# Exploring a nanobody's interface with NudC

The target is the Nudix hydrolase domain of the NAD-capped RNA hydrolase NudC from Vibrio atlanticus.

Target sequence: PRIFPCIIVAVRNDNKILLAQHPRHKTGMYTVIAGFLEVGETLEQCVAREVKEETGIDVSNIRYFGSQPWAFPSSMMMAFLADYAGGTLKPDYSELSDAQWFDVTSLPDVAPVGTIARQLIENT

Starting nanobody, numbered sequentially along the chain: EVQLVESGGGLVQPGGSLTLSCAASGFTFSRSAMAWYRQAPGKKRELVAYIGSRGGIYYMDSVKGRFTISRDNAKNSVYLQMNSLRAEDTAVYYCAKLTLVLGDSGWDPVDYWGQGTLVTVSS

This is the structural model for those sequences.
């Protein structure tokens, strides 16, 4: 079977977590950064690239959290944790409605309980 | 507003060739992965070919060696060159903009679909 690797990543800066909102799913929900692996990069390089492209943020200490297979299409979601390492938040509004640092004690509406995105948010 | 407009479909004999085009607007095309899917009557829509923003390419096994996906970021367009067409390639072909979007039931890799273009391979 063919599998399209993709990443999701929770980025932490002290007591804050980087979350983004996508315009197509206008439920008010924020979630972690996600993207597809490209040719010639490692999963960690993909994490750094996607965070930088979508938000302007540099990251360090990228570490594997877990994985979740999808049946639609054949995808493998690879979850990571990362730390803020620089850059000024500059959301890519061509892809996102918003991106912000949220205090982990005052989160917006986020992914449903039980999803790997929610688990990432809870374990940052 | 995101728009994906396919063209180039039509009737062709077995062994023939067609080039499908997809003109994209309303998003940063150069940063998006794109794909072609197809749906034959009575069958599920299936991935045909994928092209990443940095040029990574995948094909389904049955079209590998016959179809070529490409993109032109200056024209915001993605193409599917289809050679050595067979009757089983008959389907509506859809251009797709890919992204990972959280929905109520999990992540969906297809962000937007085009309207589709019909390819009929028949004697």
């Amino acid at each position: 079977p063919r599998i399209f690797p993709c990443i999701i990543v929770a980025v932490r800066n002290d007591n804050k977590i980087l979350l983004a909102q996508h315009p197509r799913h206008k439920t008010g929900m924020y979630t972690v950064i996600a993207g597809f692996l490209e040719v010639g990069e490692t999963l960690e390089q993909c994490v750094a690239r996607e965070v930088k492209e979508e938000t302007g943020i540099d990251v360090s200490n990228i570490r594997y959290f877990g994985s979740q297979p999808w049946a639609f299409p054949s995808s493998m979601m690879m979850a990571f944790l990362a730390d803020y390492a620089g850059g000024t938040l500059k959301p890519d509004y061509s892809e996102l409605s918003d991106a912000q640092w949220f205090d982990v004690t005052s989160l917006p509406d986020v992914a449903p309980v039980g999803t790997i995105a929610r688990q990432l948010i809870e374990n940052t | 507003e995101v728009q994906l407009v396919e063209s180039g479909g039509g009737l062709v004999q077995p062994g023939g060739s067609l080039t499908l085009s997809c003109a994209a607007s309303g998003f940063t095309f150069s940063r998006s992965a794109m794909a072609w899917y197809r749906q034959a009557p009575g069958k599920k829509r299936e991935l045909v070919a994928y092209i990443g923003s940095r040029g990574g390419i995948y094909y389904m096994d049955s079209v590998k060696g016959r179809f070529t996906i490409s993109r032109d970021n200056a024209k915001n367009s993605v193409y599917l060159q289809m050679n050595s067409l067979r009757a089983e390639d008959t389907a509506v072909y859809y251009c797709a903009k890919l992204t990972l979007v959280l929905g109520d039931s999990g992540w969906d890799p297809v962000d937007y679909w085009g309207q589709g273009t019909l390819v009929t391979v028949s004697s």

However plausible they look, all structures and binding effects here are computed predictions, not measurements.

## CDR3 and its neighboring loops

Q: What's the likely effect of V101L and D111G on the starting nanobody?

A: Likely no real change in binding, so neither is kept. Leu101 preserves valine's contacts with target His22 and His25 and also reaches Arg24. Gly111 gives up aspartate's salt bridge and backbone hydrogen bond to that arginine, but also removes a negative charge near target Glu95. These effects may roughly cancel.

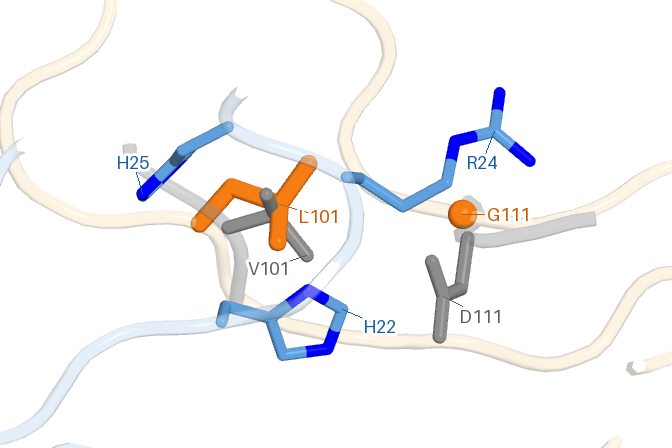
V101L and D111G beside target His22, Arg24 and His25, with old side chains gray, new ones orange and target residues blue. Only one of the repeated predictions is pictured each time, with dashes for its possible hydrogen bonds; the description keeps to bonds found in a majority of the models.

Q: Is the variant with W107Y and D111G predicted to bind the target more strongly?

A: No, it appears to bind more weakly than the starting design. There, Trp107 rests against target Trp70 and Met77, while Asp111 pairs with target Arg24. A smaller, more polar ring and a lost charge may be too much together, but the variant cannot be placed reliably, so its contacts are unknown.

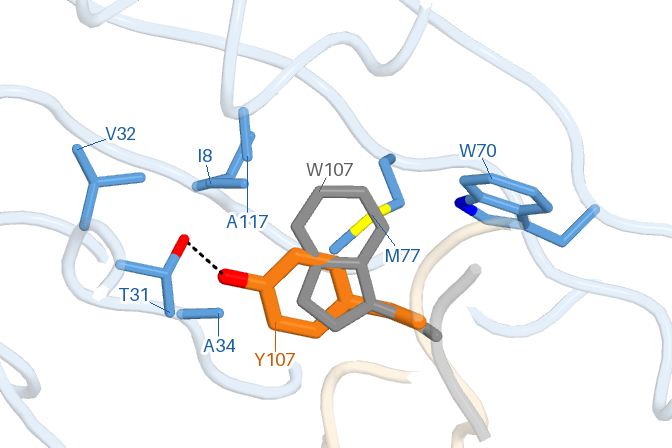
W107Y among target residues including Ile8, Trp70 and Met77.

Q: Would you expect R54D and T99W to help this binder engage the target?

A: No, they are predicted to hinder engagement severely. Binder Arg54 contacts target Glu38 and Arg49 and forms a salt bridge with Glu41; binder Thr99 only grazes target His22 and Phe36. Aspartate could repel the glutamates, and tryptophan could crowd the interface. With no dependable model of the complex, both ideas remain guesses.

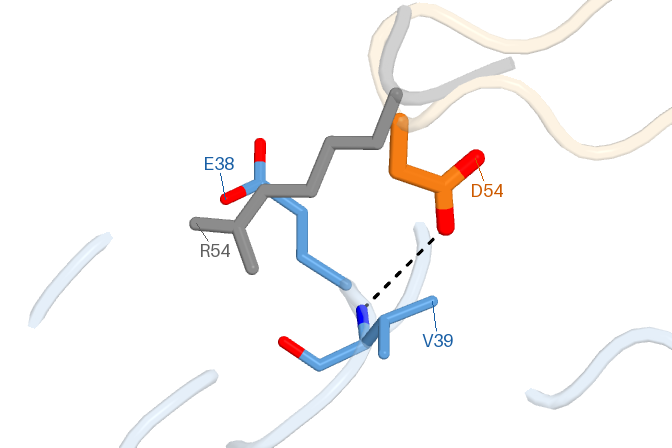
R54D near target Glu38 and Val39, with the old binder laid onto the new pose.

Q: What's the likely effect of R31H and Y112W?

A: Binding likely stays about the same. In CDR1, His31 trades arginine's salt bridge with target Asp92 for contact with target Glu53. In CDR3, Trp112 lies against target Arg24 as tyrosine does, suggesting that either aromatic ring serves. Neither mutation is carried forward.

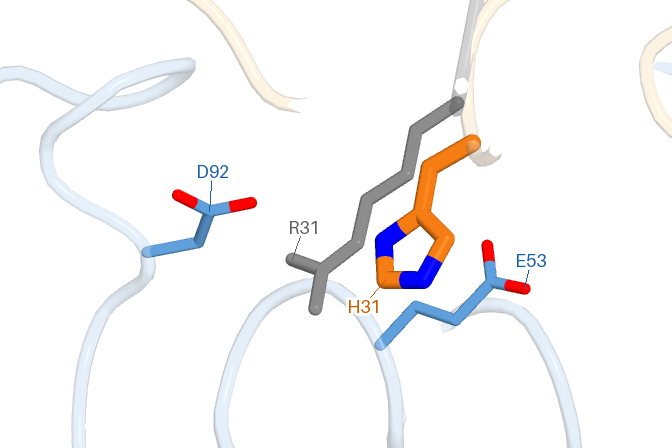
R31H beside target Glu53 and Asp92.

Q: Is the variant with R31N and V101L predicted to bind more strongly?

A: No, it appears to bind more weakly. Neutral Asn31 cannot reproduce the salt bridge to target Asp92, and Leu101 adds bulk where valine meets target His22 and His25. Yet earlier variants tolerate both the loss of that bridge and this leucine. The new pose is uncertain, leaving the decline unexplained.

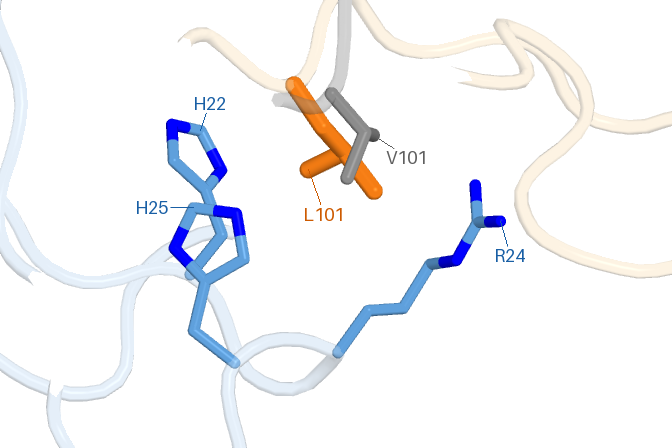
V101L beside target His22, Arg24 and His25.

## The hydrophobic surface around target Phe36 and Trp70

Q: Would you expect L100H and P109L to help the binder engage?

A: No, the prediction is a large loss of binding. Binder Leu100 nestles among target Cys6, Ala34, Gly35, Phe36 and Trp70, a largely nonpolar setting that may suit histidine poorly. Replacing binder Pro109, which meets target Phe72 and Pro73, also frees the loop's backbone. No trustworthy pose emerges, and either mutation could be responsible.

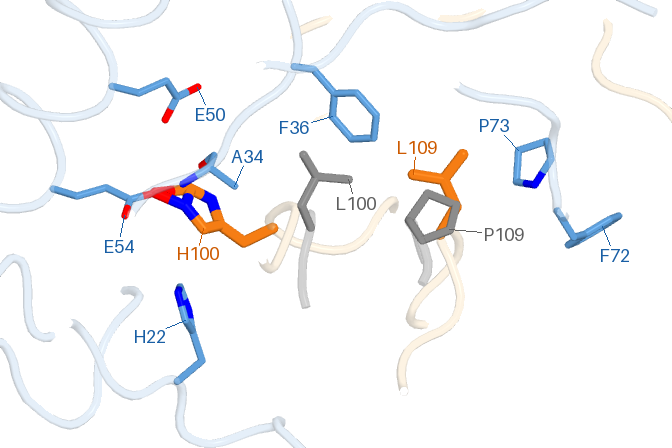
L100H and P109L with target residues including Ala34, Phe36, Phe72 and Pro73.

Q: What's the likely effect of G52N and P109W?

A: Likely a loss in binding. Binder Gly52 sits just within reach of target Glu38, and binder Pro109 lies against target Phe72 and Pro73. Both replacements add bulk and change backbone flexibility, which might distort the loops, though the modelled complex is too uncertain to show this.

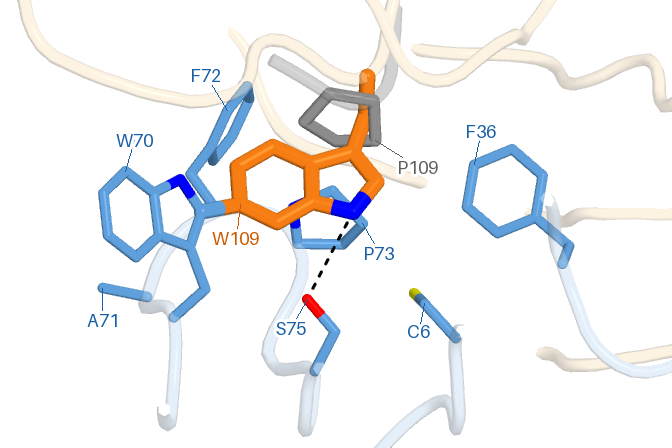
P109W with target residues including Trp70, Phe72 and Pro73.

Q: Is the variant with L100P and W107Y predicted to bind more strongly?

A: No, it appears comparable. Pro100 retains leucine's contacts with target Cys6, Ala34, Gly35 and Phe36 but loses Trp70, which binder Leu102 now reaches. Tyr107 stays against target Trp70 and Met77 and adds a hydrogen bond to Ser75. Preserving nonpolar contact may be why this pair is tolerated.

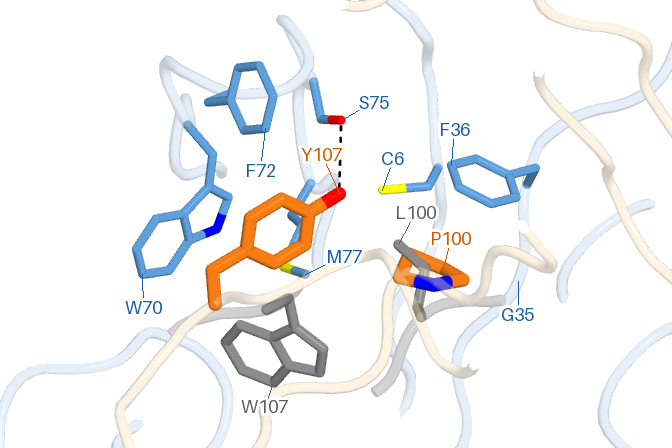
L100P and W107Y with target residues including Cys6, Phe36, Trp70, Ser75 and Met77.

Q: Would you expect F27H and G106L to help engagement?

A: No, they are expected to hinder it, so the starting nanobody remains the best design so far. Binder Phe27 only brushes target Ser94 and Glu95, and binder Gly106 hardly meets target Trp70. Such light contacts explain little, and the variant's placement is unreliable. The original residues may instead support loop shape.

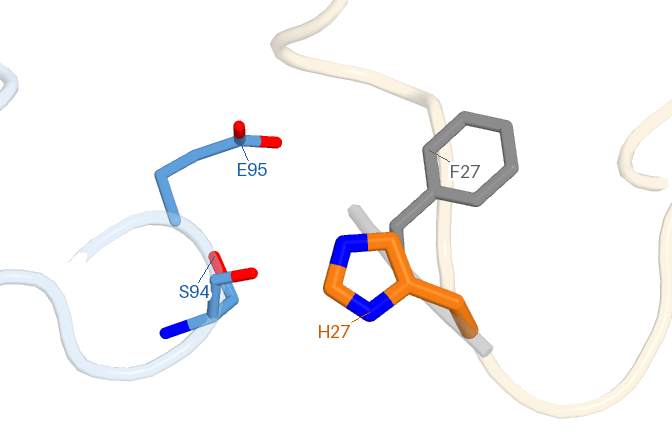
F27H near target Ser94 and Glu95.

Q: What's the likely effect of G56S and W107F?

A: Likely a gain in binding, making this the best design so far. Where Gly56 only skims the target, Ser56 hydrogen-bonds to target Glu38 and the backbone of Val39. Phe107 keeps tryptophan's contacts with target Trp70 and Met77, adds Ile8, Ala34 and Ala117, and makes a backbone hydrogen bond to Trp70. The new hydroxyl and the compact nonpolar ring could each contribute, and both carry forward.

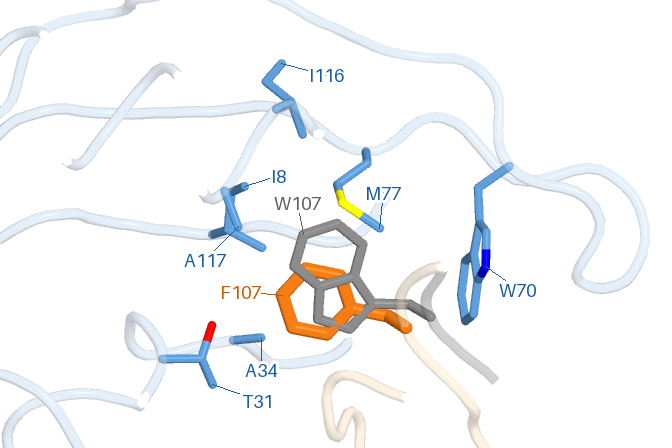
W107F among target residues including Ile8, Ala34, Trp70, Met77 and Ala117.

## Polar contacts and the flanking aromatic rings

Q: Is the variant with Y50K and K97Y predicted to bind more strongly?

A: No, it appears to bind far more weakly than the best design so far. Y50K puts a charge where an aromatic ring meets target Phe4, and K97Y removes a salt bridge to target Glu95. Either could be costly, but the variant has no credible pose from which to judge.

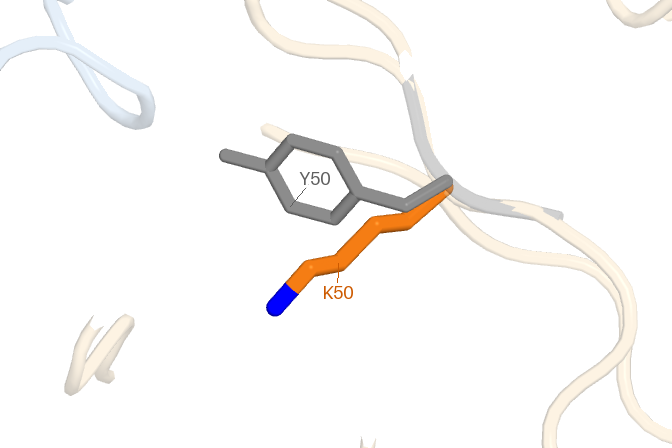
Y50K with the old binder laid onto the new pose and no target residue near enough to draw.

Q: Would you expect R31H and L102Q to help this binder engage the target?

A: Yes, they are predicted to help, and both join the best design so far. His31 keeps arginine's contact with target Glu53 but loses the Asp92 salt bridge. Gln102 retains a backbone hydrogen bond to target His25 and exchanges leucine's contacts with Met29 and Ala111 for Thr31, Thr115 and Ala117. Its amide also hydrogen-bonds to the backbone of target Ala117, which leucine's side chain cannot do. Since R31H changes little alongside Y112W, glutamine seems the likelier contributor, though it is never tested alone.

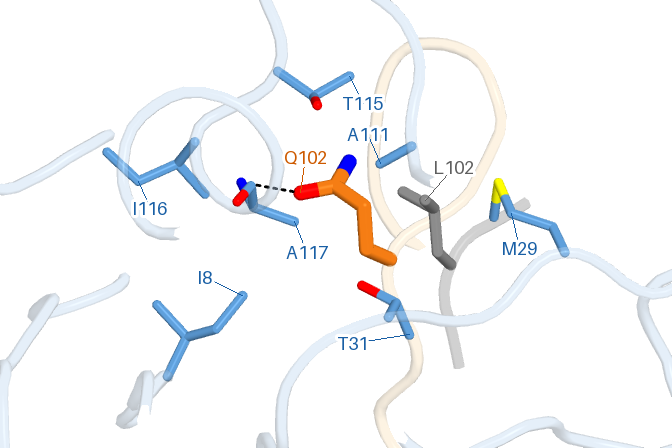
L102Q with target residues including Met29, Thr31, Ala111, Thr115 and Ala117.

Q: What's the likely effect of Y58E and D108T?

A: Likely a large loss in binding. Binder Tyr58 lies against target Phe4 and Pro73; Glu58 keeps Phe4, loses Pro73 and gains a salt bridge to Arg2. Thr108 loses aspartate's backbone hydrogen bond to target Arg24, while binder Leu47 and Tyr50 part from target Phe72. The new charge pair apparently cannot make up for these losses.

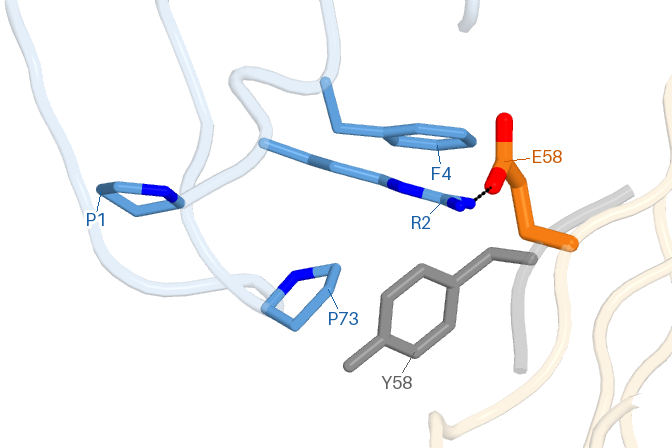
Y58E beside target Pro1, Arg2, Phe4 and Pro73.

Q: Is the variant with S56T and D111A predicted to bind more strongly?

A: No, it appears comparable and is not kept. Thr56 preserves serine's hydrogen bonds to target Glu38 and Val39 and adds packing against the valine. Ala111 still touches target Arg24 but loses both the salt bridge and the like-charge encounter with target Glu95, possibly an even trade.

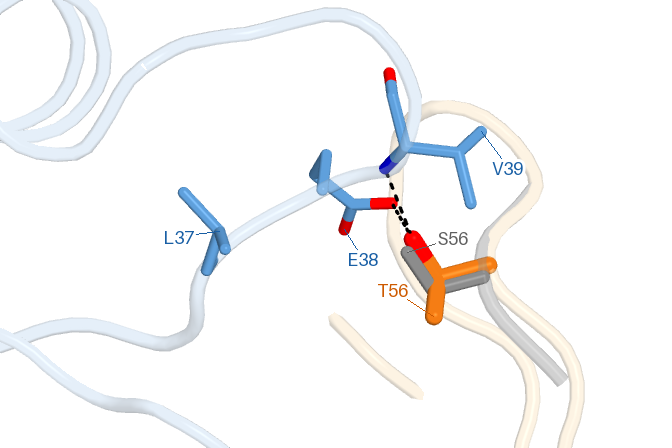
S56T beside target Leu37, Glu38 and Val39.

Q: Would you expect Q102S and P109T to help engagement?

A: No, they are expected to hinder it. Ser102 still touches target Thr31 but loses glutamine's contact with Thr115 and the hydrogen bonds to His25 and Ala117. Thr109 meets target Trp70 and Phe72, just as proline does in the best design so far. This suggests serine is too short, although losing proline's rigidity may also matter.

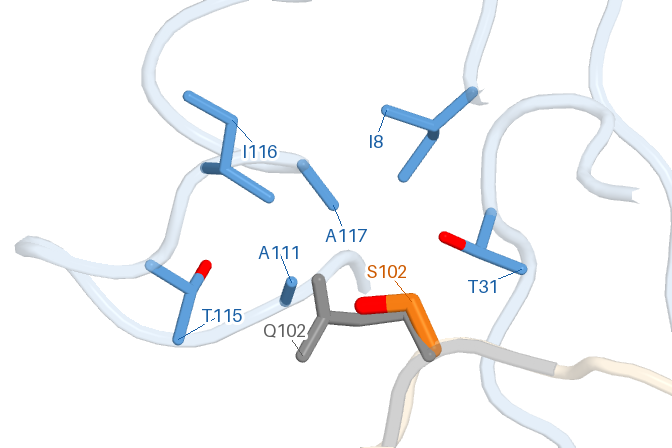
Q102S with target residues including Thr31, Thr115 and Ala117.

Q: What's the likely effect of Y50H and V110Y?

A: Likely a steep drop in binding. Binder Tyr50, by now against target Phe36 and Phe72, becomes a histidine that meets Phe4 instead. While Val110 scarcely reaches target Arg24, Tyr110 contacts target His22, Arg24 and His25, hydrogen-bonding to the last. However, binder His31, Leu47 and Thr99 lose contacts, so the local gain may come at the price of a shifted interface.

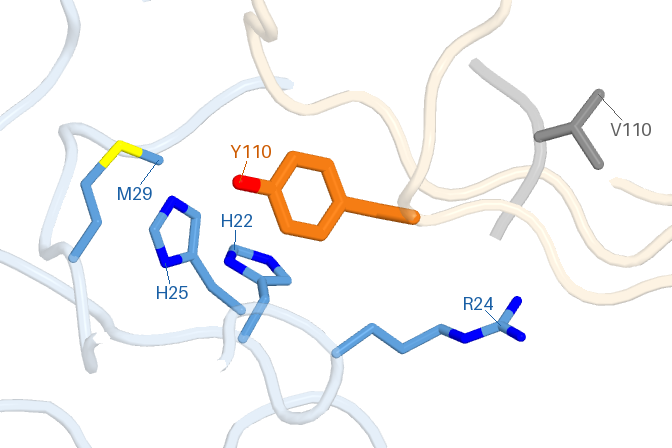
V110Y near target His22, Arg24, His25 and Met29, with the old binder laid onto the new pose.

## The target's Glu38 loop and Trp70 patch

Q: Is the variant with S56T, T99V and P109I predicted to bind more strongly?

A: Yes, it appears to bind slightly more strongly and becomes the best design so far. Thr56 again keeps serine's hydrogen bonds and adds packing with target Val39. Val99 loses threonine's hydrogen bonds to target Arg24 and Glu95, while binder Ser32 regains one to that glutamate. Ile109 keeps proline's contact with target Phe72 but not Trp70. These mixed changes do not clearly explain the small gain.

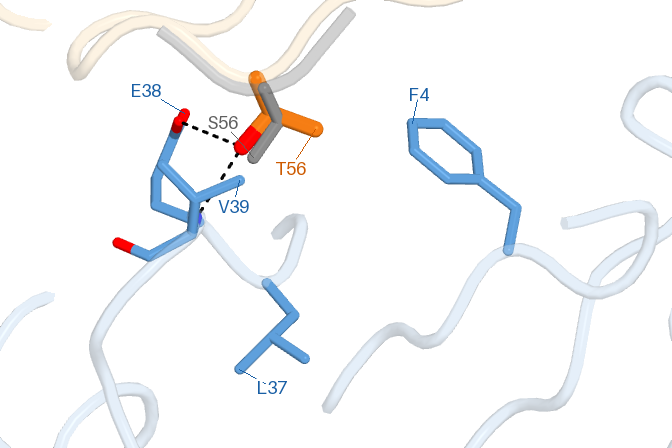
S56T with target Phe4, Leu37, Glu38 and Val39.

Q: Would you expect T56S and F107W to help this binder engage the target?

A: No, they are predicted to hinder engagement and are dropped. Ser56 keeps the hydrogen bonds but loses threonine's packing against target Val39. Trp107 retains phenylalanine's contacts with target Trp70, Met77 and Ile116 and even adds Ile8, so contacts alone say little. Together with the earlier gain involving W107F, the result hints that the smaller ring fits better.

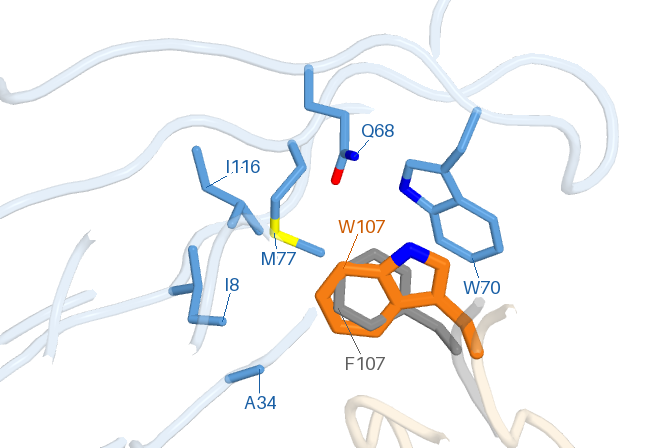
F107W among target residues including Ile8, Trp70, Met77 and Ile116.

## The whole interface

The best design overall carries R31H, G56T, T99V, L102Q, W107F and P109I. It is predicted to bind far better than the starting nanobody, and its interface is modelled with confidence.

Final sequence: EVQLVESGGGLVQPGGSLTLSCAASGFTFSHSAMAWYRQAPGKKRELVAYIGSRGTIYYMDSVKGRFTISRDNAKNSVYLQMNSLRAEDTAVYYCAKLVLVQGDSGFDIVDYWGQGTLVTVSS

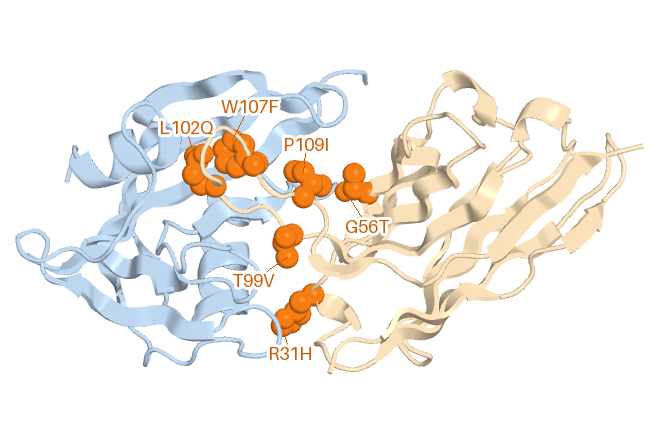
The final complex, with the target pale blue, the binder pale orange and side chains that differ from the start as orange spheres.

The predictions favor a nonpolar center in CDR3: Leu100 against target Cys6, Ala34 and Phe36, Phe107 against target Trp70, Met77 and Ile116, and isoleucine or proline at 109 against target Phe72.

Around it, they favor polar side chains that reach the target's backbone. Binder position 56 suits a small hydroxyl-bearing residue, which joins its CDR2 neighbors around target Glu38 and bonds to Val39. Position 102 suits glutamine, long enough to reach target Ala117. The favored design also keeps Arg54 and Lys97 positive, opposite target Glu53 and Glu95 respectively, and retains tyrosine at binder positions 50 and 58. Binder Asp111's salt bridge seems more negotiable.

What to avoid is less certain, because the mutations come in groups. The largest predicted losses accompany variants that remove those positive charges, replace either tyrosine, or put histidine at 100. Even a new salt bridge or hydrogen bond appears to be a poor bargain when it disturbs the surrounding fit.